Substitutions in a Minibinder Against Nucleoside Diphosphate Kinase

The target was nucleoside diphosphate kinase.

Target sequence: MSQTERTFIAIKPDGVQRGLVSNIIGRFEKRGYKLVAIKLVQATEALLNEHYAEHVGKPFFPKMCNFMMSGPIVAMVWEGKDVVKQGRKMLGATNPQDSDMGTIRGDFGIDLGRNVCHGSDSVASAEREIKIWFNENEIVNWSANQSIWIYE

Starting binder: SDEEFEKMLEEMEKVIDEAIKSEDDKKEFKKYIKQVFKENFDKLKNMTDEEIEEVVDQLAYFFALSDLEKDRFKILEDAVKKVFKKYRKR

Predicted starting complex, target first:
């Protein structure tokens, strides 16, 4: 697993409204992952049509978009070994009722339609999603002095 | 019959195993798919194409919330539709 692997993680409007931003950021930092991009975003229809392109036209899609535009989203890029897979494990199961305690959704979520967060399911998806949500100049390449304490 | 239900599940679980890499996601999707199949099995013989599409749409919503890669959820959606139509005829 590459130490330069990146994933896209978003805190959805429910996570922002519920005041979970600092907790979620803190979990990734304490795990040892490096933050390389973050912004508070008001999603537009254009952005969501691109992000959810394959769902456009589905009966649920307008309600999903209305929800995702109902408040700000914290969009993030995290970097580190195996971060795509580990990011999804940290988020927990899609349905919070099936998520283990200790995961974000297991600790903070109840309802499927309010599952707090988003995490890329593959490296390919992560690359696509990062390009949708961030311009290249919004991603910062930096060296963490703590790396020798996280990686042998 | 119970045997037909288990065959439906077995077919879908093979598709999940092939399409999904994460062991955690496989377990979750199999659980959710089994629940949806269970809710619809008794009425399957009488379902219209539109009712089958409604079930597929329910699953598509779940896949959207799972952040699943688009090619993989499309495979799962097509498989559900195919399995429902196959076992509707039997």
């Amino acid at each position: 697993m590459s130490q330069t692997e990146r994933t896209f993680i978003a805190i959805k409007p429910d996570g922002v409204q519920r005041g979970l931003v600092s907790n979620i950021i803190g979990r990734f930092e304490k795990r040892g992952y490096k933050l390389v991009a973050i912004k508070l975003v008001q999603a537009t229809e254009a952005l969501l049509n691109e992000h959810y392109a394959e769902h456009v036209g589905k009966p649920f899609f307008p309600k999903m978009c209305n929800f995702m535009m109902s408040g700000p989203i914290v969009a993030m890029v995290w970097e580190g070994k195996d971060v795509v897979k580990q990011g999804r494990k940290m988020l927990g199961a899609t349905n919070p009722q099936d998520s283990d305690m200790g995961t974000i959704r297991g600790d903070f979520g109840i309802d499927l339609g309010r599952n707090v967060c988003h995490g890329s399911d593959s490296v390919a998806s992560a690359e696509r999603e990062i390009k949708i949500w961030f311009n290249e100049n919004e991603i910062v390449n930096w060296s963490a002095n703590q790396s020798i304490w996280i990686y042998e | 019959s119970d045997e037909e239900f288990e065959k439906m599940l077995e077919e879908m679980e093979k598709v999940i195993d092939e399409a999904i890499k994460s062991e955690d996601d496989k377990k979750e999707f199999k659980k959710y798919i089994k629940q949806v199949f269970k809710e619809n099995f008794d009425k399957l013989k009488n379902m219209t194409d539109e009712e089958i599409e409604e079930v597929v749409d329910q699953l598509a919503y779940f896949f959207a919330l799972s952040d699943l890669e688009k090619d993989r959820f499309k495979i799962l959606e097509d498989a559900v539709k195919k399995v429902f139509k196959k076992y509707r005829k039997r």

Every structure and binding outcome described here was computed rather than measured.

Trial 1. The binder received Glu28→Asp, and its predicted affinity was maintained. This helix 2 residue still lay against target Ala93 and Thr94 and hydrogen-bonded to Thr94. The shorter side chain lost a hydrogen bond to the target's Asn95 backbone but escaped the like charge of Asp98, effects that may have cancelled. Binder Arg72 also gained a salt bridge to target Asp121. The starting design remained the running best.

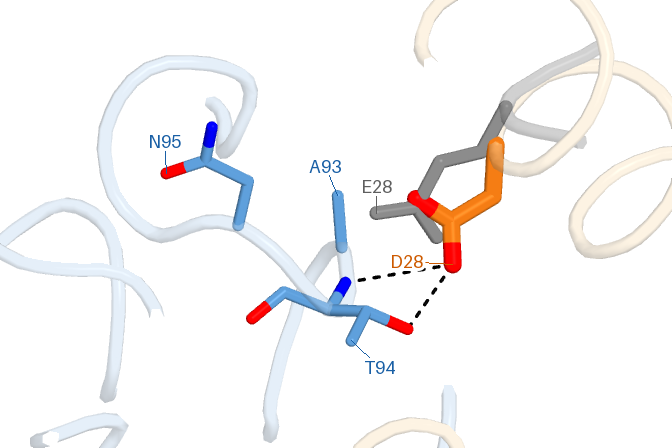
Glu28→Asp is shown with the old side chain in gray, the new one in orange, and target Ala93, Thr94 and Asn95 in blue. Only one of the repeated predictions is pictured each time, with dashes for its possible hydrogen bonds; the description keeps to bonds found in a majority of the models.

Trial 2. Grafting Tyr61→Ser/Leu65→Gln/Asp67→Ala onto the running best left its modelled grip about the same. In helix 3, Ser61 reached target Phe60 but no longer Met64, and Gln65 lost a backbone hydrogen bond to target Asn115. In the following loop, Ala67 gave up a salt bridge to target Arg105 and hydrogen bonds to His118 and Gly119. New contacts between binder Asp57 and target Phe60 may have compensated. The substitutions were dropped.

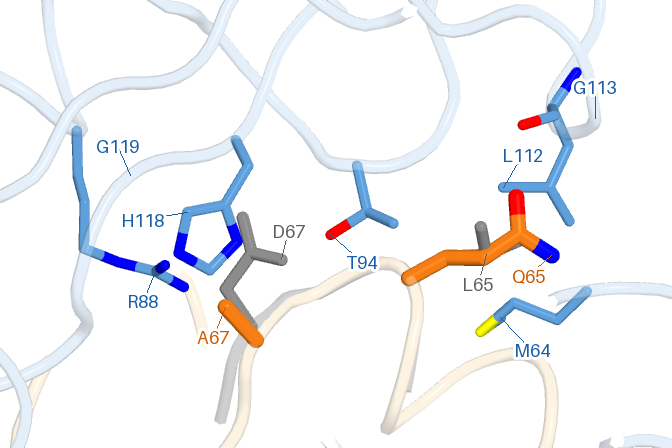
Leu65→Gln/Asp67→Ala is shown with target residues including Met64, Leu112 and His118.

Trial 3. With Ala60→Gly/Lys70→Asn, the binder was predicted to bind more tightly. In helix 3, Ala60 had rested on target Lys58 and Phe60, whereas glycine only grazed the surface. In helix 4, Asn70 kept contact with target Glu54 and added a hydrogen bond to His55. Binder Asp57 gained contacts with target Phe60, and binder Leu68 with target Asp121, although binder Glu69 and Phe73 lost contacts. Either the new hydrogen bond or a resettling of helix 3 could have helped. Both substitutions were carried forward.

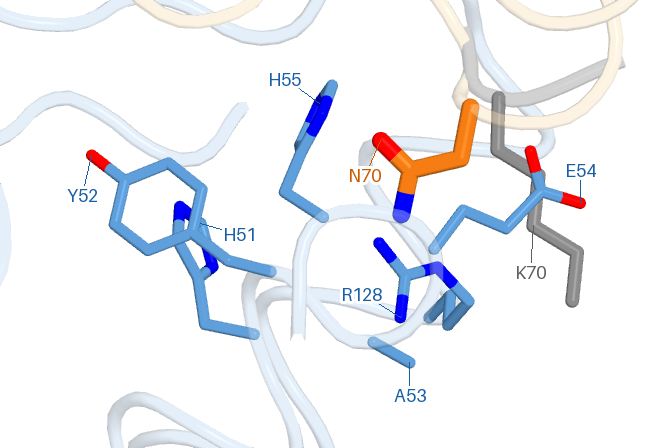
Lys70→Asn is shown with target His51 through His55 and Arg128.

Trial 4. When Glu28→Asp was introduced into the new running best, the prediction was tighter binding. As before, aspartate held target Ala93 and Thr94 while losing the hydrogen bond to the Asn95 backbone. The contacts did not explain the gain, but the contrast with trial 1 suggested that the effect depended on the rest of the binder. Asp28 was kept.

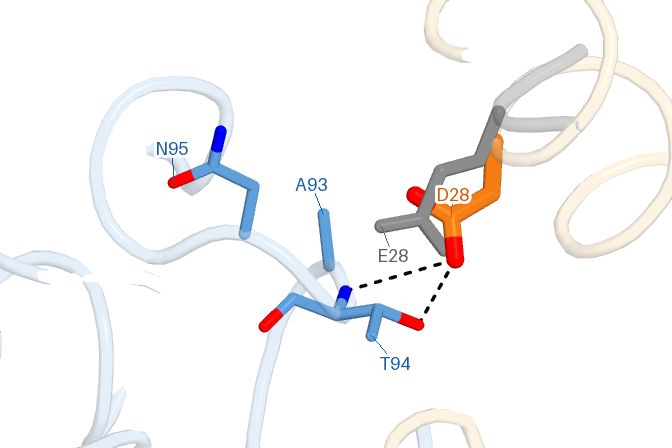
Glu28→Asp is shown beside target Ala93, Thr94 and Asn95.

Trial 5. After Lys74→Arg, the computed affinity was about the same. Neither side chain at this helix 4 position made lasting contact with the target, and the positive charge was conserved, so the interface probably felt little difference. Lys74 stayed.

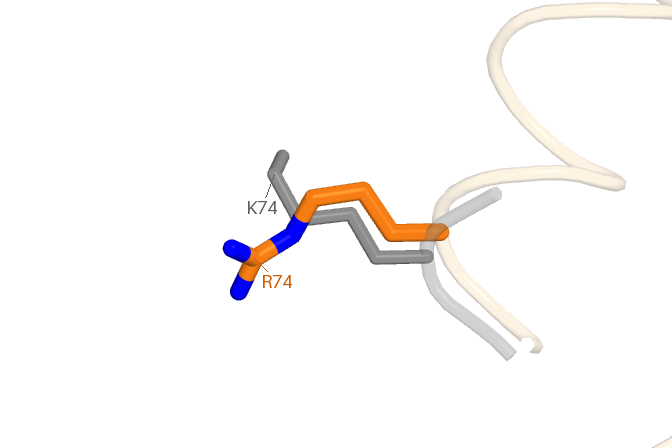
Lys74→Arg is shown with no target residue near enough to draw.

Trial 6. Under Asp57→Thr, predicted binding was essentially unaffected. In helix 3, aspartate had touched target Pro59 and Phe60 and hydrogen-bonded to the Phe60 backbone. Threonine kept only the Pro59 contact, which suggested that the hydrogen bond contributed little. Asp57 was retained.

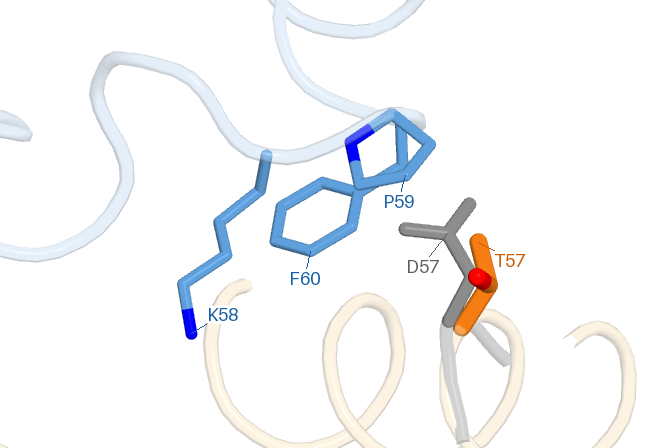
Asp57→Thr is shown with target Lys58, Pro59 and Phe60.

Trial 7. The binder received Lys31→Gln, and its expected affinity held steady. Both side chains lay against target Asp98 from helix 2. A positive charge beside this acid therefore seemed dispensable, as it often is where water screens an ion pair. The running best was unchanged.

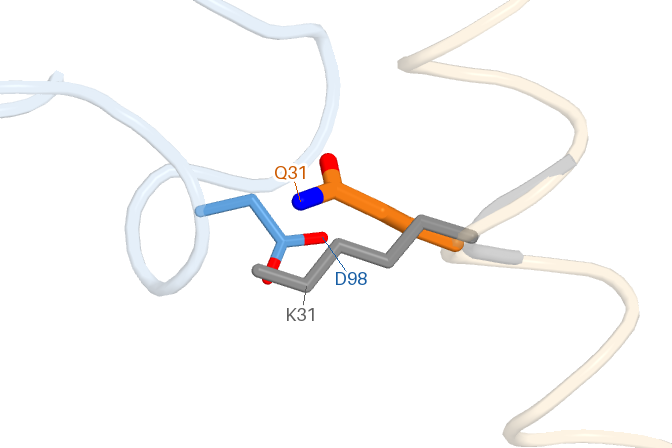
Lys31→Gln is shown beside target Asp98.

Trial 8. Grafting Asp28→Gln onto the running best loosened its predicted grip. Glutamine still touched target Ala93 and hydrogen-bonded to Thr94, but no longer packed against that threonine. A new hydrogen bond from binder Ser66 to target Thr94 did not make up the difference. The longer, neutral side chain apparently fitted this target loop less well than the short acid, and Asp28 stayed.

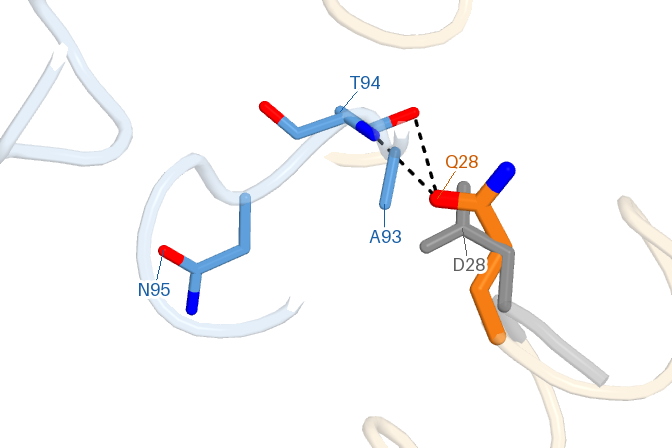
Asp28→Gln is shown with target Ala93, Thr94 and Asn95.

Trial 9. With Glu69→Ile, the binder was modelled to bind about as tightly. This loop glutamate had formed a salt bridge with target Arg128 and a hydrogen bond with Ser125, but also sat near the target acids Asp121 and Glu129. Isoleucine kept only the backbone hydrogen bond to Asp121, and binder Asn70 lost its bond to target Glu54. Removing attraction and repulsion together may have balanced out. Glu69 was retained.

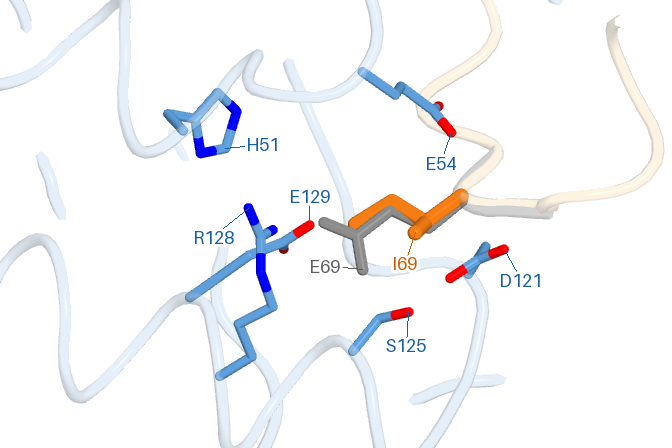
Glu69→Ile is shown with target residues including Asp121, Ser125, Arg128 and Glu129.

Trial 10. When Phe62→Leu/Ala64→Ser was introduced into helix 3, the prediction was far looser binding. Leu62 kept target Leu112 but lost Thr94, while Ser64 kept target His55 and Met64 but lost Phe60. Binder Asp57 also lost target Phe60, and binder Glu69 its salt bridge. The missing aromatic ring or a hydroxyl in a largely nonpolar site could have been responsible, but neither was tested alone. Both substitutions were discarded.

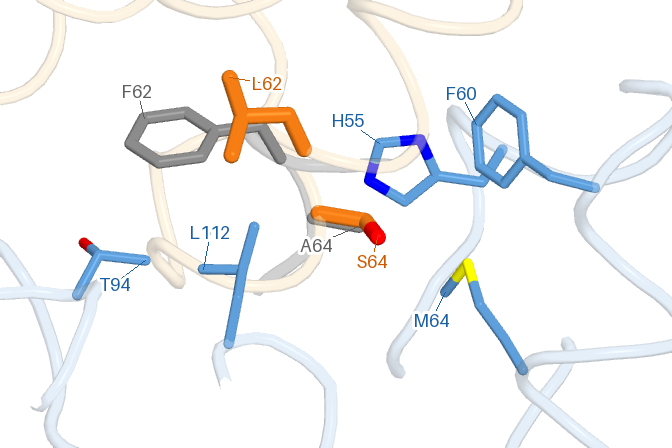
Phe62→Leu/Ala64→Ser is shown with target His55, Phe60, Met64, Thr94 and Leu112.

Trial 11. After Asp28→Leu/Glu69→Thr, the computed affinity was much lower. Leu28, whose side chain could form no hydrogen bonds, merely brushed target Thr94. Thr69 lost the salt bridge to target Arg128 but hydrogen-bonded to Asp121 and Ser125. Trials 8 and 9 made position 28 the likelier cause, although this pair could not establish that. Neither substitution was kept.

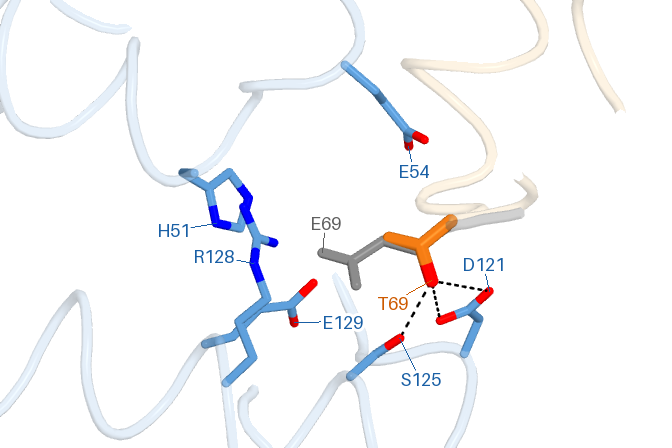
Glu69→Thr is shown with target residues including Asp121, Ser125 and Arg128.

Trial 12. Under Asp57→Val, modelled binding was about the same. Like threonine, valine touched target Pro59 and gave up the packing and hydrogen bond with Phe60. Even a nonpolar side chain thus seemed acceptable here. The running best kept Asp57.

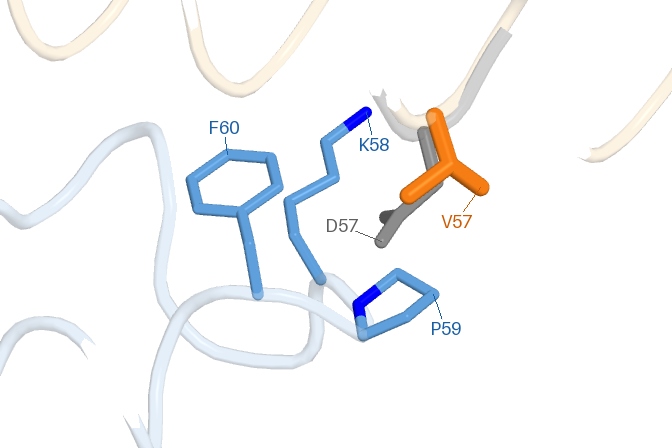
Asp57→Val is shown beside target Lys58, Pro59 and Phe60.

Trial 13. The binder received Leu65→Asn/Asp67→Gly/Asn70→Ser, and its predicted affinity improved. Asn65 preserved the contact with target Leu112 and the backbone hydrogen bond to Asn115. Gly67 surrendered the polar bonds to target Arg105, His118 and Gly119. Where Asn70 had bonded to target Glu54 through its own backbone, Ser70 bonded to the Glu54 backbone and nestled against Glu54 and His55. Binder Tyr61 gained target Leu112 and Gly113, while binder Ala64 lost target Met64. A smaller, more flexible loop may have let the helices settle better, but no substitution was isolated. All three were carried forward.

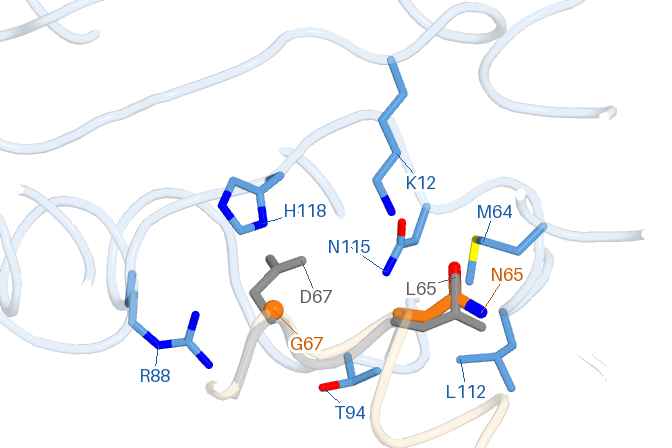
Leu65→Asn/Asp67→Gly is shown with target residues including Arg88, Leu112, Asn115 and His118.

Trial 14. Grafting Asp28→Leu/Phe63→Thr/Ser70→Met onto the running best greatly loosened its computed grip. Leu28 lay against target Ala93 and Thr94 without aspartate's hydrogen bonds. Thr63, in helix 3, still touched target His55, and Met70 kept its packing but lost the bond to the target's Glu54 backbone. The lost hydrogen bonds were a plausible cause, though removal of the Phe63 ring could also have mattered. The set was discarded.

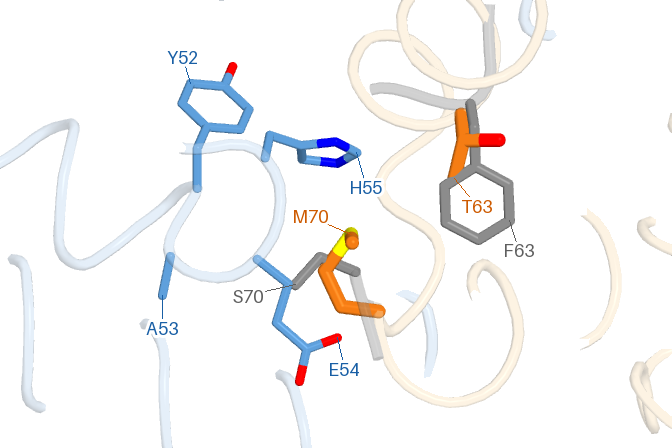
Phe63→Thr/Ser70→Met is shown with target Tyr52 through His55.

Trial 15. With Phe62→Val/Ser70→Asn, the binder was predicted to bind less tightly. Val62, like leucine earlier, reached target Leu112 but not Thr94. Asn70 traded target Glu54 for hydrogen bonds to His55 and the backbones of His51 and Tyr52. Binder Asp28, Tyr61 and Glu69 also lost contacts. Because earlier running bests had carried Asn70, the smaller residue at position 62 seemed the likelier cause, though it was not isolated. Neither substitution was kept.

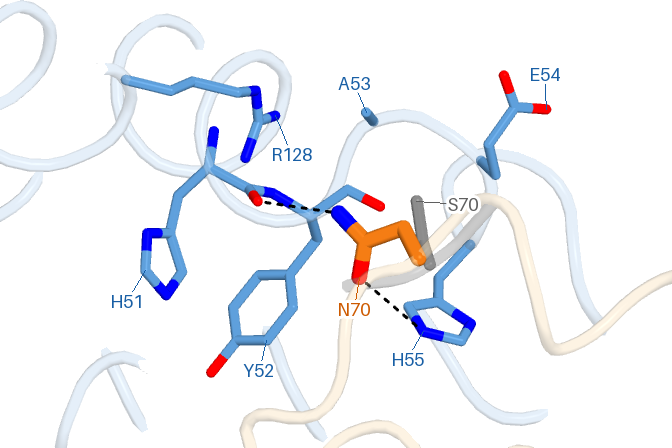
Ser70→Asn is shown with target His51 through His55 and Arg128.

The best design overall came from trial 13. It carried Glu28→Asp/Ala60→Gly/Leu65→Asn/Asp67→Gly/Lys70→Ser and was predicted to bind far better than the starting design, with a confidently modelled interface.

Final binder: SDEEFEKMLEEMEKVIDEAIKSEDDKKDFKKYIKQVFKENFDKLKNMTDEEIEEVVDQLGYFFANSGLESDRFKILEDAVKKVFKKYRKR

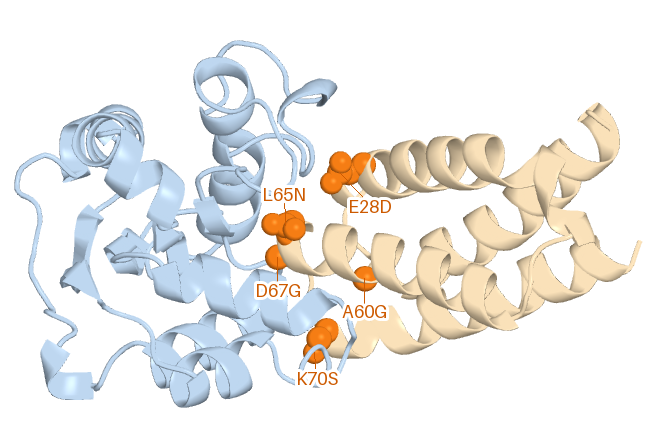
The final complex is shown with the target in pale blue, the binder in pale orange, and side chains that differ from the start as orange spheres.

The predictions favored a short acid at binder position 28, hydrogen-bonded to target Thr94. Along helix 3, they favored designs that kept an aromatic Phe62 spanning target Thr94 and Leu112, and a small, nonpolar Ala64 against target His55 and Phe60. Glycine at binder positions 60 and 67, asparagine at 65 and a small hydrogen-bonding residue at 70 were favored too, though only tested in combinations.

Binder Tyr61 packed broadly in the final interface, although an early variant had tolerated its loss. Salt bridges from binder Asp24, Asp25 and Glu77 to target Lys89, Arg88 and Lys58, respectively, were present but never tested. Binder positions 31, 57, 69 and 74 accepted the single substitutions tried. The predictions argued against glutamine at position 28, and against combinations that put leucine there, shrank Phe62 or made position 64 polar.